Substitutions in a nanobody designed against a Micrococcales acyltransferase

Target, an acyltransferase from Micrococcales: MTRNTLEARGPLVLKTISPGAGIEIGEDSGLTSVTISASSWITIGQRVLVGAGVLITDSDHHVVAADPVELRRHSGLPTPAARNRVVIEDDVFIGARAIVLKGVTIGRGSVIGAGSVVASNVPPGVIAAGNPCRVIATLKDFPV

Starting nanobody, numbered sequentially along the chain: EVQLVESGGGLVQAGGSLRLSCVASGIDISDDMMAWYRQPPGNERDWVATIDGGDTQYADSVKGRFTVSRDNAKNTLYLQMNSLEPEDTATYYCWDSEYRIWGQGTLVTVSS

In silico complex, binder last:
């Protein structure tokens, strides 16, 4: 990897919260007031644009258990897993205030509507939006 | 060798049906998000359908007519295409998200 050209506007929060966790951001990507919290691995490709207030995480941050108040507060972080990693491919655009959750891959060139909750993978070359985020159209004139 | 191989394309009359297969070799496609795309003559590839676990999604133009499914024992993705229209004429490609690979395509021609 040569020079990593990251453009950030406003507060940017990058956290690695577990041993061996990492965040990679490719060239010519731009992030505006974004929070990224990694317990495993989060990869953002090249020429990705991430709108203001977006949260990207590969972790639940608390254990989900039968006694949610006591166990969630006192059980520590969930175990990191490779399947929890988040991959945002090249040329993706993520609209403001979207949330990208564990295990999600957003395919090359796709557009995520503002305010969406991305809890499932998004194929390349589409427009997806909503909570839960669903594909709503093919992105026209994007070669996949 | 890692590859996806589509088959089942051909010439079919409008209103007819075809079932496409995408056989994976060298990789295990269980639990991967996979998708079908199609490329009409002279156009870009368009998304057709996605399967991710038990969740499926379809382009508006094919909803109710096409069904994507997977047989993990055969390591194969399927696209059942019913009520075919001439506008469905295209080369159909499968795609796997984990390995980021495409098949070679299978041509579907729908005659009026």
């Amino acid at each position: 990897m040569t020079r990593n050209t990251l453009e950030a506007r406003g507060p940017l929060v990058l956290k690695t919260i577990s041993p061996g966790a990492g965040i990679e951001i490719g060239e010519d990507s731009g992030l505006t007031s974004v929070t990224i919290s990694a317990s495993s691995w989060i990869t953002i490709g090249q020429r990705v644009l991430v709108g203001a207030g977006v949260l990207i995480t590969d972790s639940d941050h608390h254990v989900v258990a039968a006694d949610p108040v006591e166990l969630r507060r006192h059980s520590g972080l969930p175990t990191p897993a490779a399947r929890n990693r988040v991959v945002i491919e090249d040329d993706v655009f993520i609209g403001a205030r979207a949330i990208v959750l564990k295990g999600v891959t957003i395919g090359r060139g796709s557009v995520i509507g503002a305010g969406s909750v991305v809890a499932s993978n998004v194929p390349p070359g589409v427009i997806a939006a909503g909570n839960p985020c669903r594909v709503i159209a093919t992105l026209k004139d994007f070669p996949v | 060798e890692v590859q996806l191989v589509e088959s089942g394309g051909g010439l079919v009359q409008a209103g007819g049906s075809l079932r496409l297969s995408c056989v994976a070799s060298g990789i295990d496609i269980s639990d991967d998000m996979m998708a079908w795309y199609r490329q009409p003559p002279g156009n870009e590839r368009d998304w057709v359908a996605t399967i991710d676990g038990g969740d499926t999604q379809y382009a508006d133009s094919v909803k109710g007519r096409f069904t994507v499914s997977r047989d993990n024992a055969k390591n194969t993705l399927y696209l059942q295409m019913n009520s075919l229209e001439p506008e469905d004429t295209a080369t159909y490609y499968c795609w796997d998200s984990e390995y980021r690979i495409w098949g070679q395509g299978t041509l579907v021609t729908v005659s009026s």

All structures and binding outcomes here were predicted by computation, and none was measured.

The first variant was M34L/W95F. In the starting nanobody, M34 in CDR1 had no stable contact with the target, while W95 in CDR3 rested against target P124. The modelled interaction got stronger, and this variant became the parent. F95 still lay against the proline, and L34 made no lasting contact. Aromatic rings pair well with proline, and the smaller ring may have fitted more comfortably, but an indirect contribution from L34 was also possible.

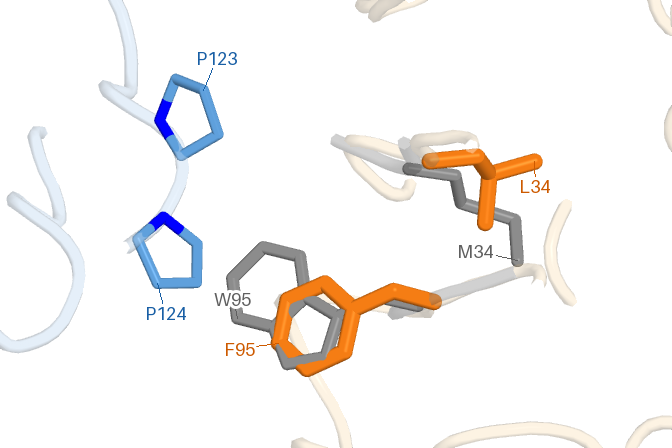
W95F and M34L near target P123 and P124, with old side chains in gray, new ones in orange and target residues in blue. Here and below, any dashes link polar atoms that lie close in one sampled model; some don't hold up in repeat predictions, and the text doesn't count them.

D52L/S97N replaced a CDR2 aspartate that hydrogen-bonded to target N121 and a CDR3 serine that grazed target T105. It was predicted to bind far worse than the parent. L52 leaned on N121 without the hydrogen bond, and N97 brushed target E89, G107, R108 and P124. The nanobody shifted, separating its Y37 and R45 from target V144 and breaking the salt bridge from its D55 to target R134. Lost polarity at 52 or added bulk at 97 could have displaced it.

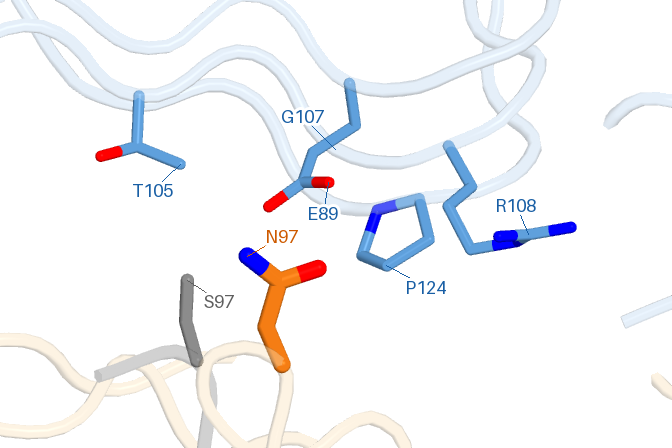
S97N with target E89, T105, G107, R108 and P124.

D55T/S97D changed the CDR2 partner of target R134, along with the serine beside target T105. This variant badly underperformed in silico. T55 had no stable contact, and D97 hydrogen-bonded to target N121 while binder D52 stopped doing so. The likely balance was a salt bridge lost and a hydrogen bond merely relocated.

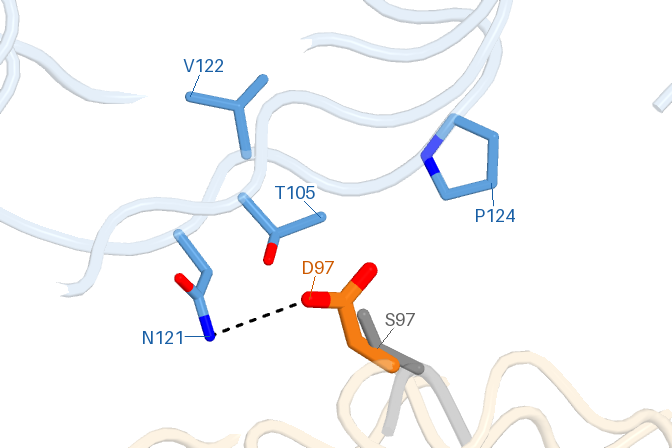
S97D alongside target T105, N121, V122 and P124.

In M33H/D55E, the old CDR1 methionine had stretched across target N121, V122 and P123, and D55 had paired with target R134. The modelled interaction became much weaker. E55 kept the salt bridge, but H33 touched only N121, hydrogen-bonding to its backbone. Binder S97 and E98 replaced D52 as partners of N121, and binder Y37 reached P123. These gains apparently could not make up for losing the methionine's broad nonpolar contact and the D52 bond.

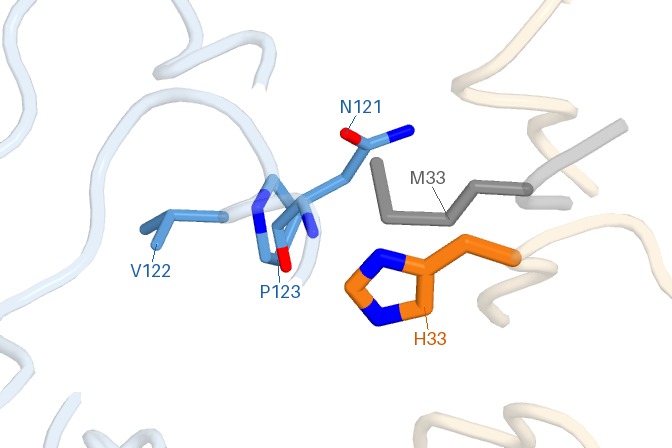
M33H beside target N121, V122 and P123.

M33D/Q57H altered the same methionine and Q57 in CDR2, which lay along target R134 and V135 and hydrogen-bonded to the V135 backbone. Predicted binding fell sharply. The nanobody could not be placed reliably, so its new contacts were unknown. Burying an aspartate against valine and proline would plausibly be costly, though H57 may have contributed.

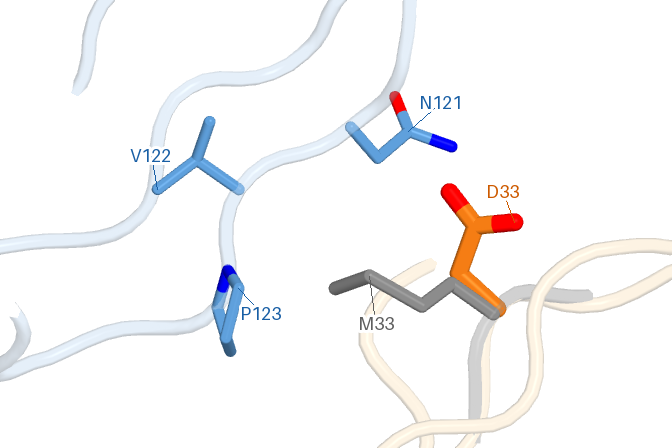
M33D overlaid on the parent's pose, with target N121, V122 and P123.

D52P/D55E changed the CDR2 aspartates that held target N121 and R134. It did far worse than the parent in silico. Neither new residue kept a stable contact. Since E55 had reached R134 in M33H/D55E, the proline was the likelier culprit, perhaps because it constrained the loop as well as removing a polar side chain.

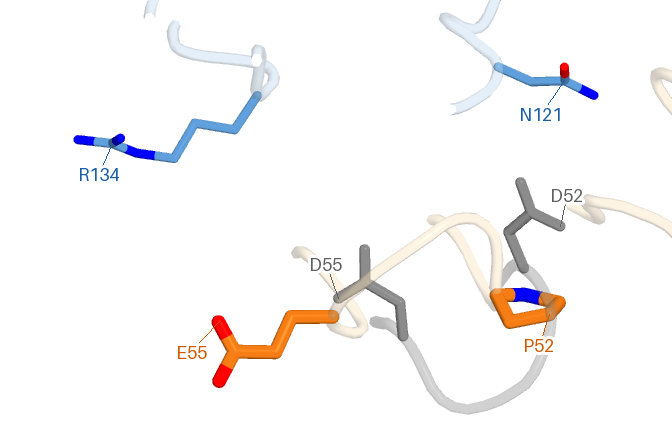
D52P and D55E with target N121 and R134.

M33K/Q57D put charges where methionine had covered target N121 through P123 and glutamine had met target R134 and V135. The result was a much weaker modelled interaction, with no dependable binding pose. An aspartate near R134 might look attractive, but it is shorter than glutamine and lacks its amide hydrogen-bond donor. Lysine may also have brought an unpaired charge into a largely nonpolar contact.

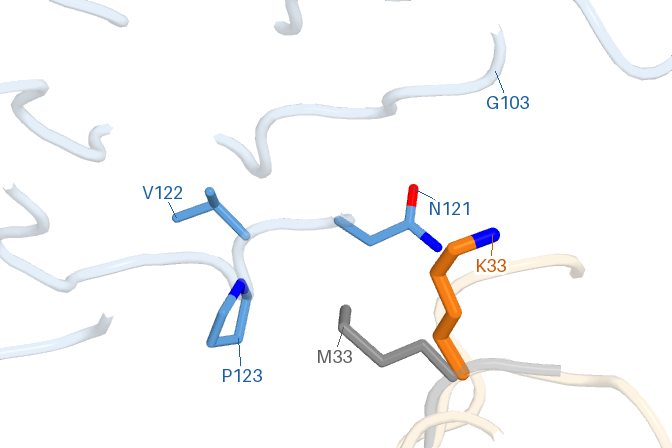
M33K superimposed on the parent's pose, near target G103, N121, V122 and P123.

D52S/R100K replaced the hydrogen-bond partner of target N121 and the CDR3 arginine that lay against target E89 in a salt bridge. The variant was predicted to bind much worse. S52 preserved a hydrogen bond to N121, but K100 only skimmed E89, and binder Q57 no longer rested on target R134. Positive charge alone seemed a poor stand-in for arginine's reach and broad guanidinium group, although the serine could have shared the blame.

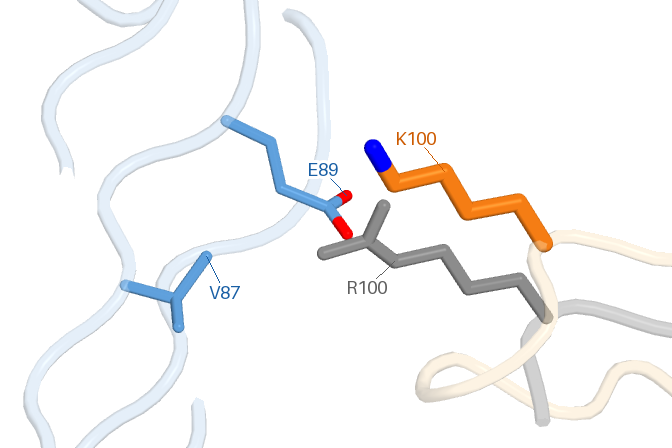
R100K next to target V87 and E89.

D52A/Q57R changed the CDR2 side chains facing target N121 and target R134 and V135, respectively. In silico it fell far short of the parent, and no trustworthy pose emerged. Alanine's side chain cannot hydrogen-bond, and the new arginine may have been repelled by R134.

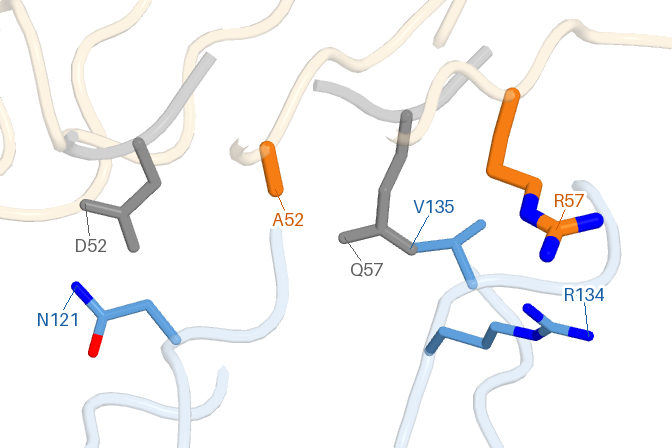
Q57R and D52A with target N121, R134 and V135.

F95W/S97A restored tryptophan at the contact with target P124 and trimmed the serine near target T105. The modelled interaction got weaker. W95 touched target P123 as well as P124, A97 settled against target N121, and binder E44 met target F142, but binder D52 lost its hydrogen bond to N121. That loss may have outweighed the added packing. The result fitted a preference for phenylalanine without isolating it.

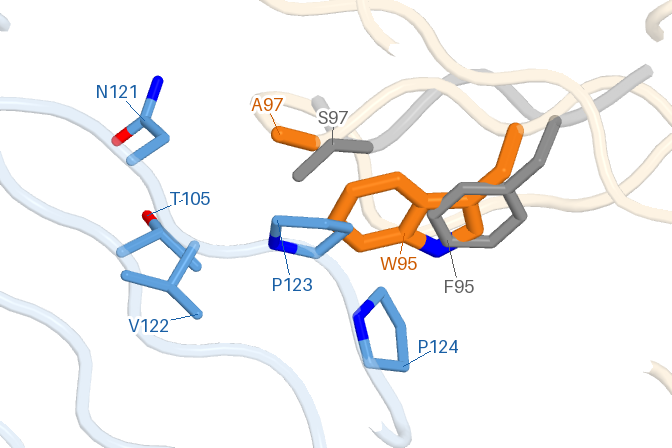
F95W and S97A among target T105, N121, V122, P123 and P124.

D52N/D55Q turned the acidic partners of target N121 and R134 into neutral amides. It underperformed the parent in silico. N52 made only glancing contact with target S120, as did Q55 with R134. Binder S97 picked up a hydrogen bond to N121 and binder Y37 reached target P123, but these probably did not repay the loss of the carboxylate interactions.

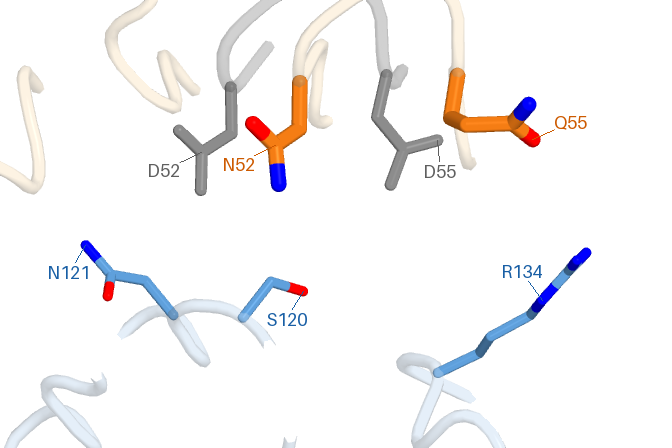
D52N and D55Q near target S120, N121 and R134.

D55A/F95L exchanged the aspartate paired with target R134 and the ring resting on target P124. Predicted binding was far poorer. L95 still contacted the proline, whereas A55 had no consistent partner. The missing salt bridge was the simplest explanation, though leucine may also have been an inferior substitute for an aromatic face.

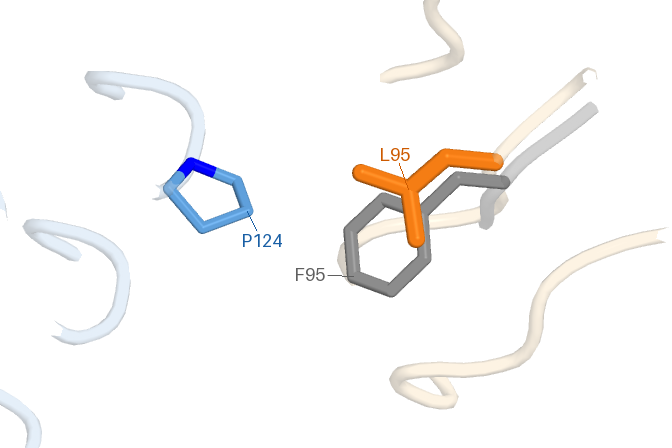
F95L at target P124.

D55S/Q57L addressed the CDR2 residues that together engaged target R134 and V135. The modelled interaction weakened greatly, and the nanobody's placement became uncertain. Serine cannot form a salt bridge and leucine's side chain cannot hydrogen-bond to the V135 backbone, so this edge of the interface presumably lost its polar anchoring.

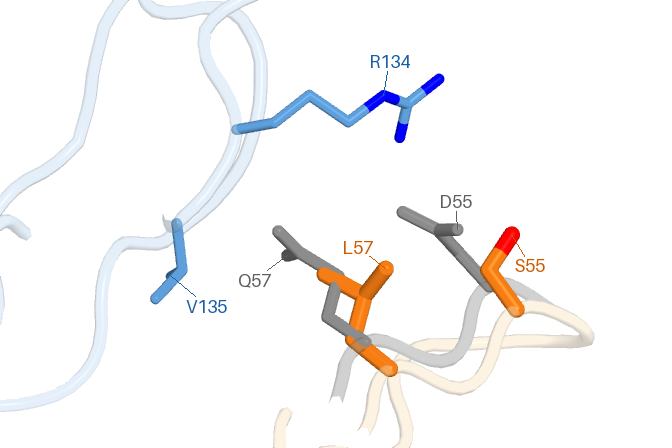
Q57L and D55S with target R134 and V135.

T50E/F95I involved a CDR2 threonine lightly touching target P123 and the phenylalanine on target P124. This pair was predicted to bind far worse and gave no reliable pose. A glutamate beside the prolines may have been buried without a partner, and beta-branched isoleucine may have fitted poorly where a flat ring had been.

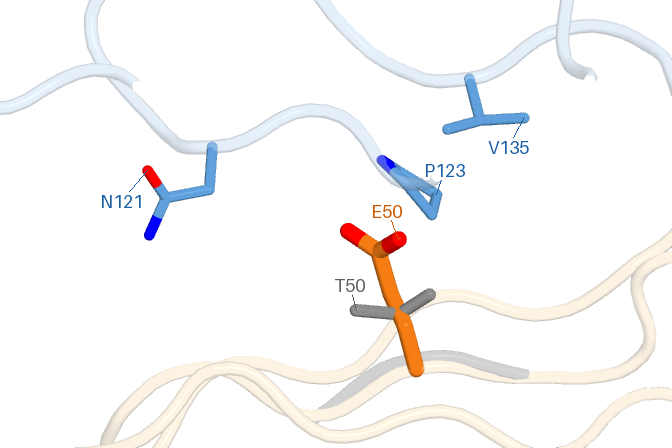
T50E laid over the parent's pose, with target N121, P123 and V135.

D52N/R100G changed the residues that hydrogen-bonded to target N121 and formed the salt bridge with target E89. It fared worse than the parent in silico. N52 bonded to target S120 instead, and G100 had no stable contact. Binder S97 engaged N121, while binder Y37 gained contact with target P123 and binder W47 lost it. Losing the salt bridge probably hurt, but the contacts did not explain why the drop was milder than with D52S/R100K.

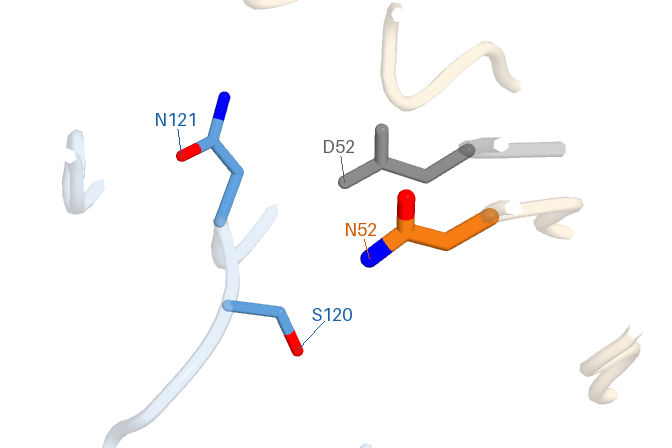
D52N beside target S120 and N121.

T50S/S97Y altered residues in marginal contact with target P123 and T105, respectively. The modelled interaction was much weaker, with no credible pose to inspect. Tyrosine may have been too large for the space around position 97, although losing the threonine's methyl group could also have mattered.

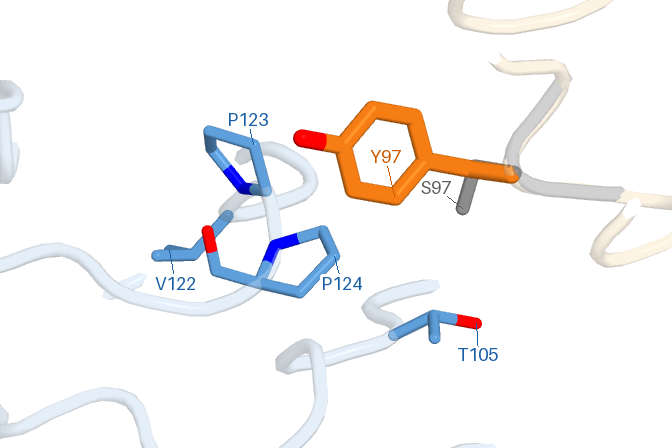
S97Y overlaid on the parent's pose, with target T105, V122, P123 and P124.

D52E/E98G lengthened the acid hydrogen-bonded to target N121 and removed a CDR3 side chain. E98 had paired with target R85 in the starting design but had no stable contact in the parent. The variant was predicted to bind better and became the new parent. E52 lay against N121 and hydrogen-bonded to both its side chain and its backbone, while G98 made no lasting contact. The extra methylene probably improved the carboxylate's reach, though glycine may have helped by relaxing CDR3 or removing an unused charge.

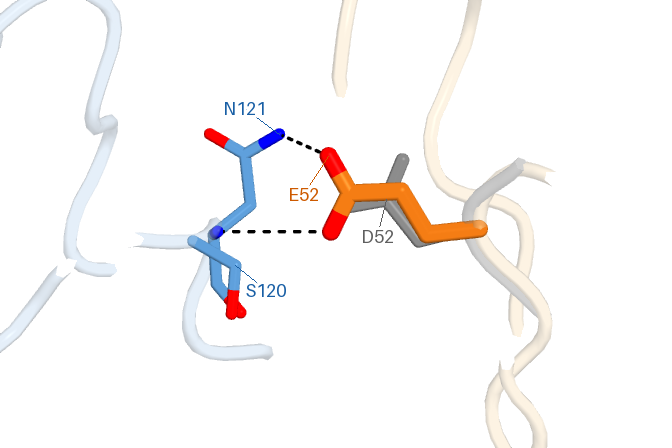
D52E with target S120 and N121.

The best design overall was M34L/D52E/W95F/E98G, which had a confidently modelled interface and was predicted to bind far better than the starting nanobody.

Its sequence: EVQLVESGGGLVQAGGSLRLSCVASGIDISDDMLAWYRQPPGNERDWVATIEGGDTQYADSVKGRFTVSRDNAKNTLYLQMNSLEPEDTATYYCFDSGYRIWGQGTLVTVSS

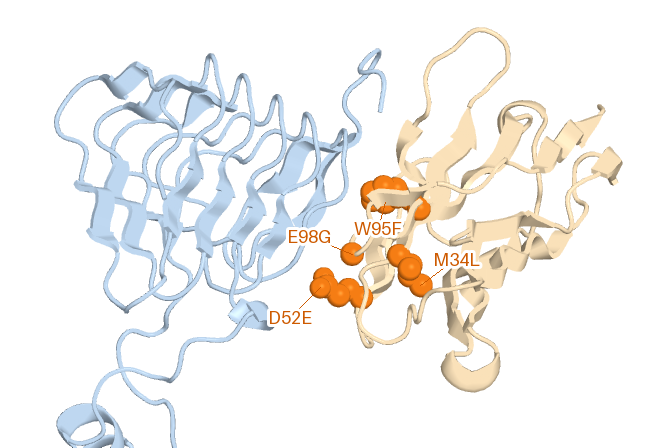
The final complex, with the target in pale blue, the binder in pale orange and side chains that differ from the start as orange spheres.

The predictions favored a binder that covered the target's proline and valine surface with nonpolar and aromatic side chains. Binder M33 spanned target N121 through P123, and F95 sat on target P124. The framework, which was never varied, supplied much of the rest: Y37 on target P124, W47 on target P123, V126 and V135, and Y37, R45 and W102 around target V144.

Around that core, the favored polar residues were glutamate at 52 for target N121, aspartate at 55 for target R134, glutamine at 57 for the target V135 backbone, and arginine at 100 for target E89. Small side chains, T50 and S97, suited the margins. The predictions argued against charge or histidine at 33, neutral residues at 52 or 55, bulk at 97, and aliphatic replacements for the ring at 95. Because every substitution came paired with another, these preferences were inferred from combinations, and none was established for a single position alone.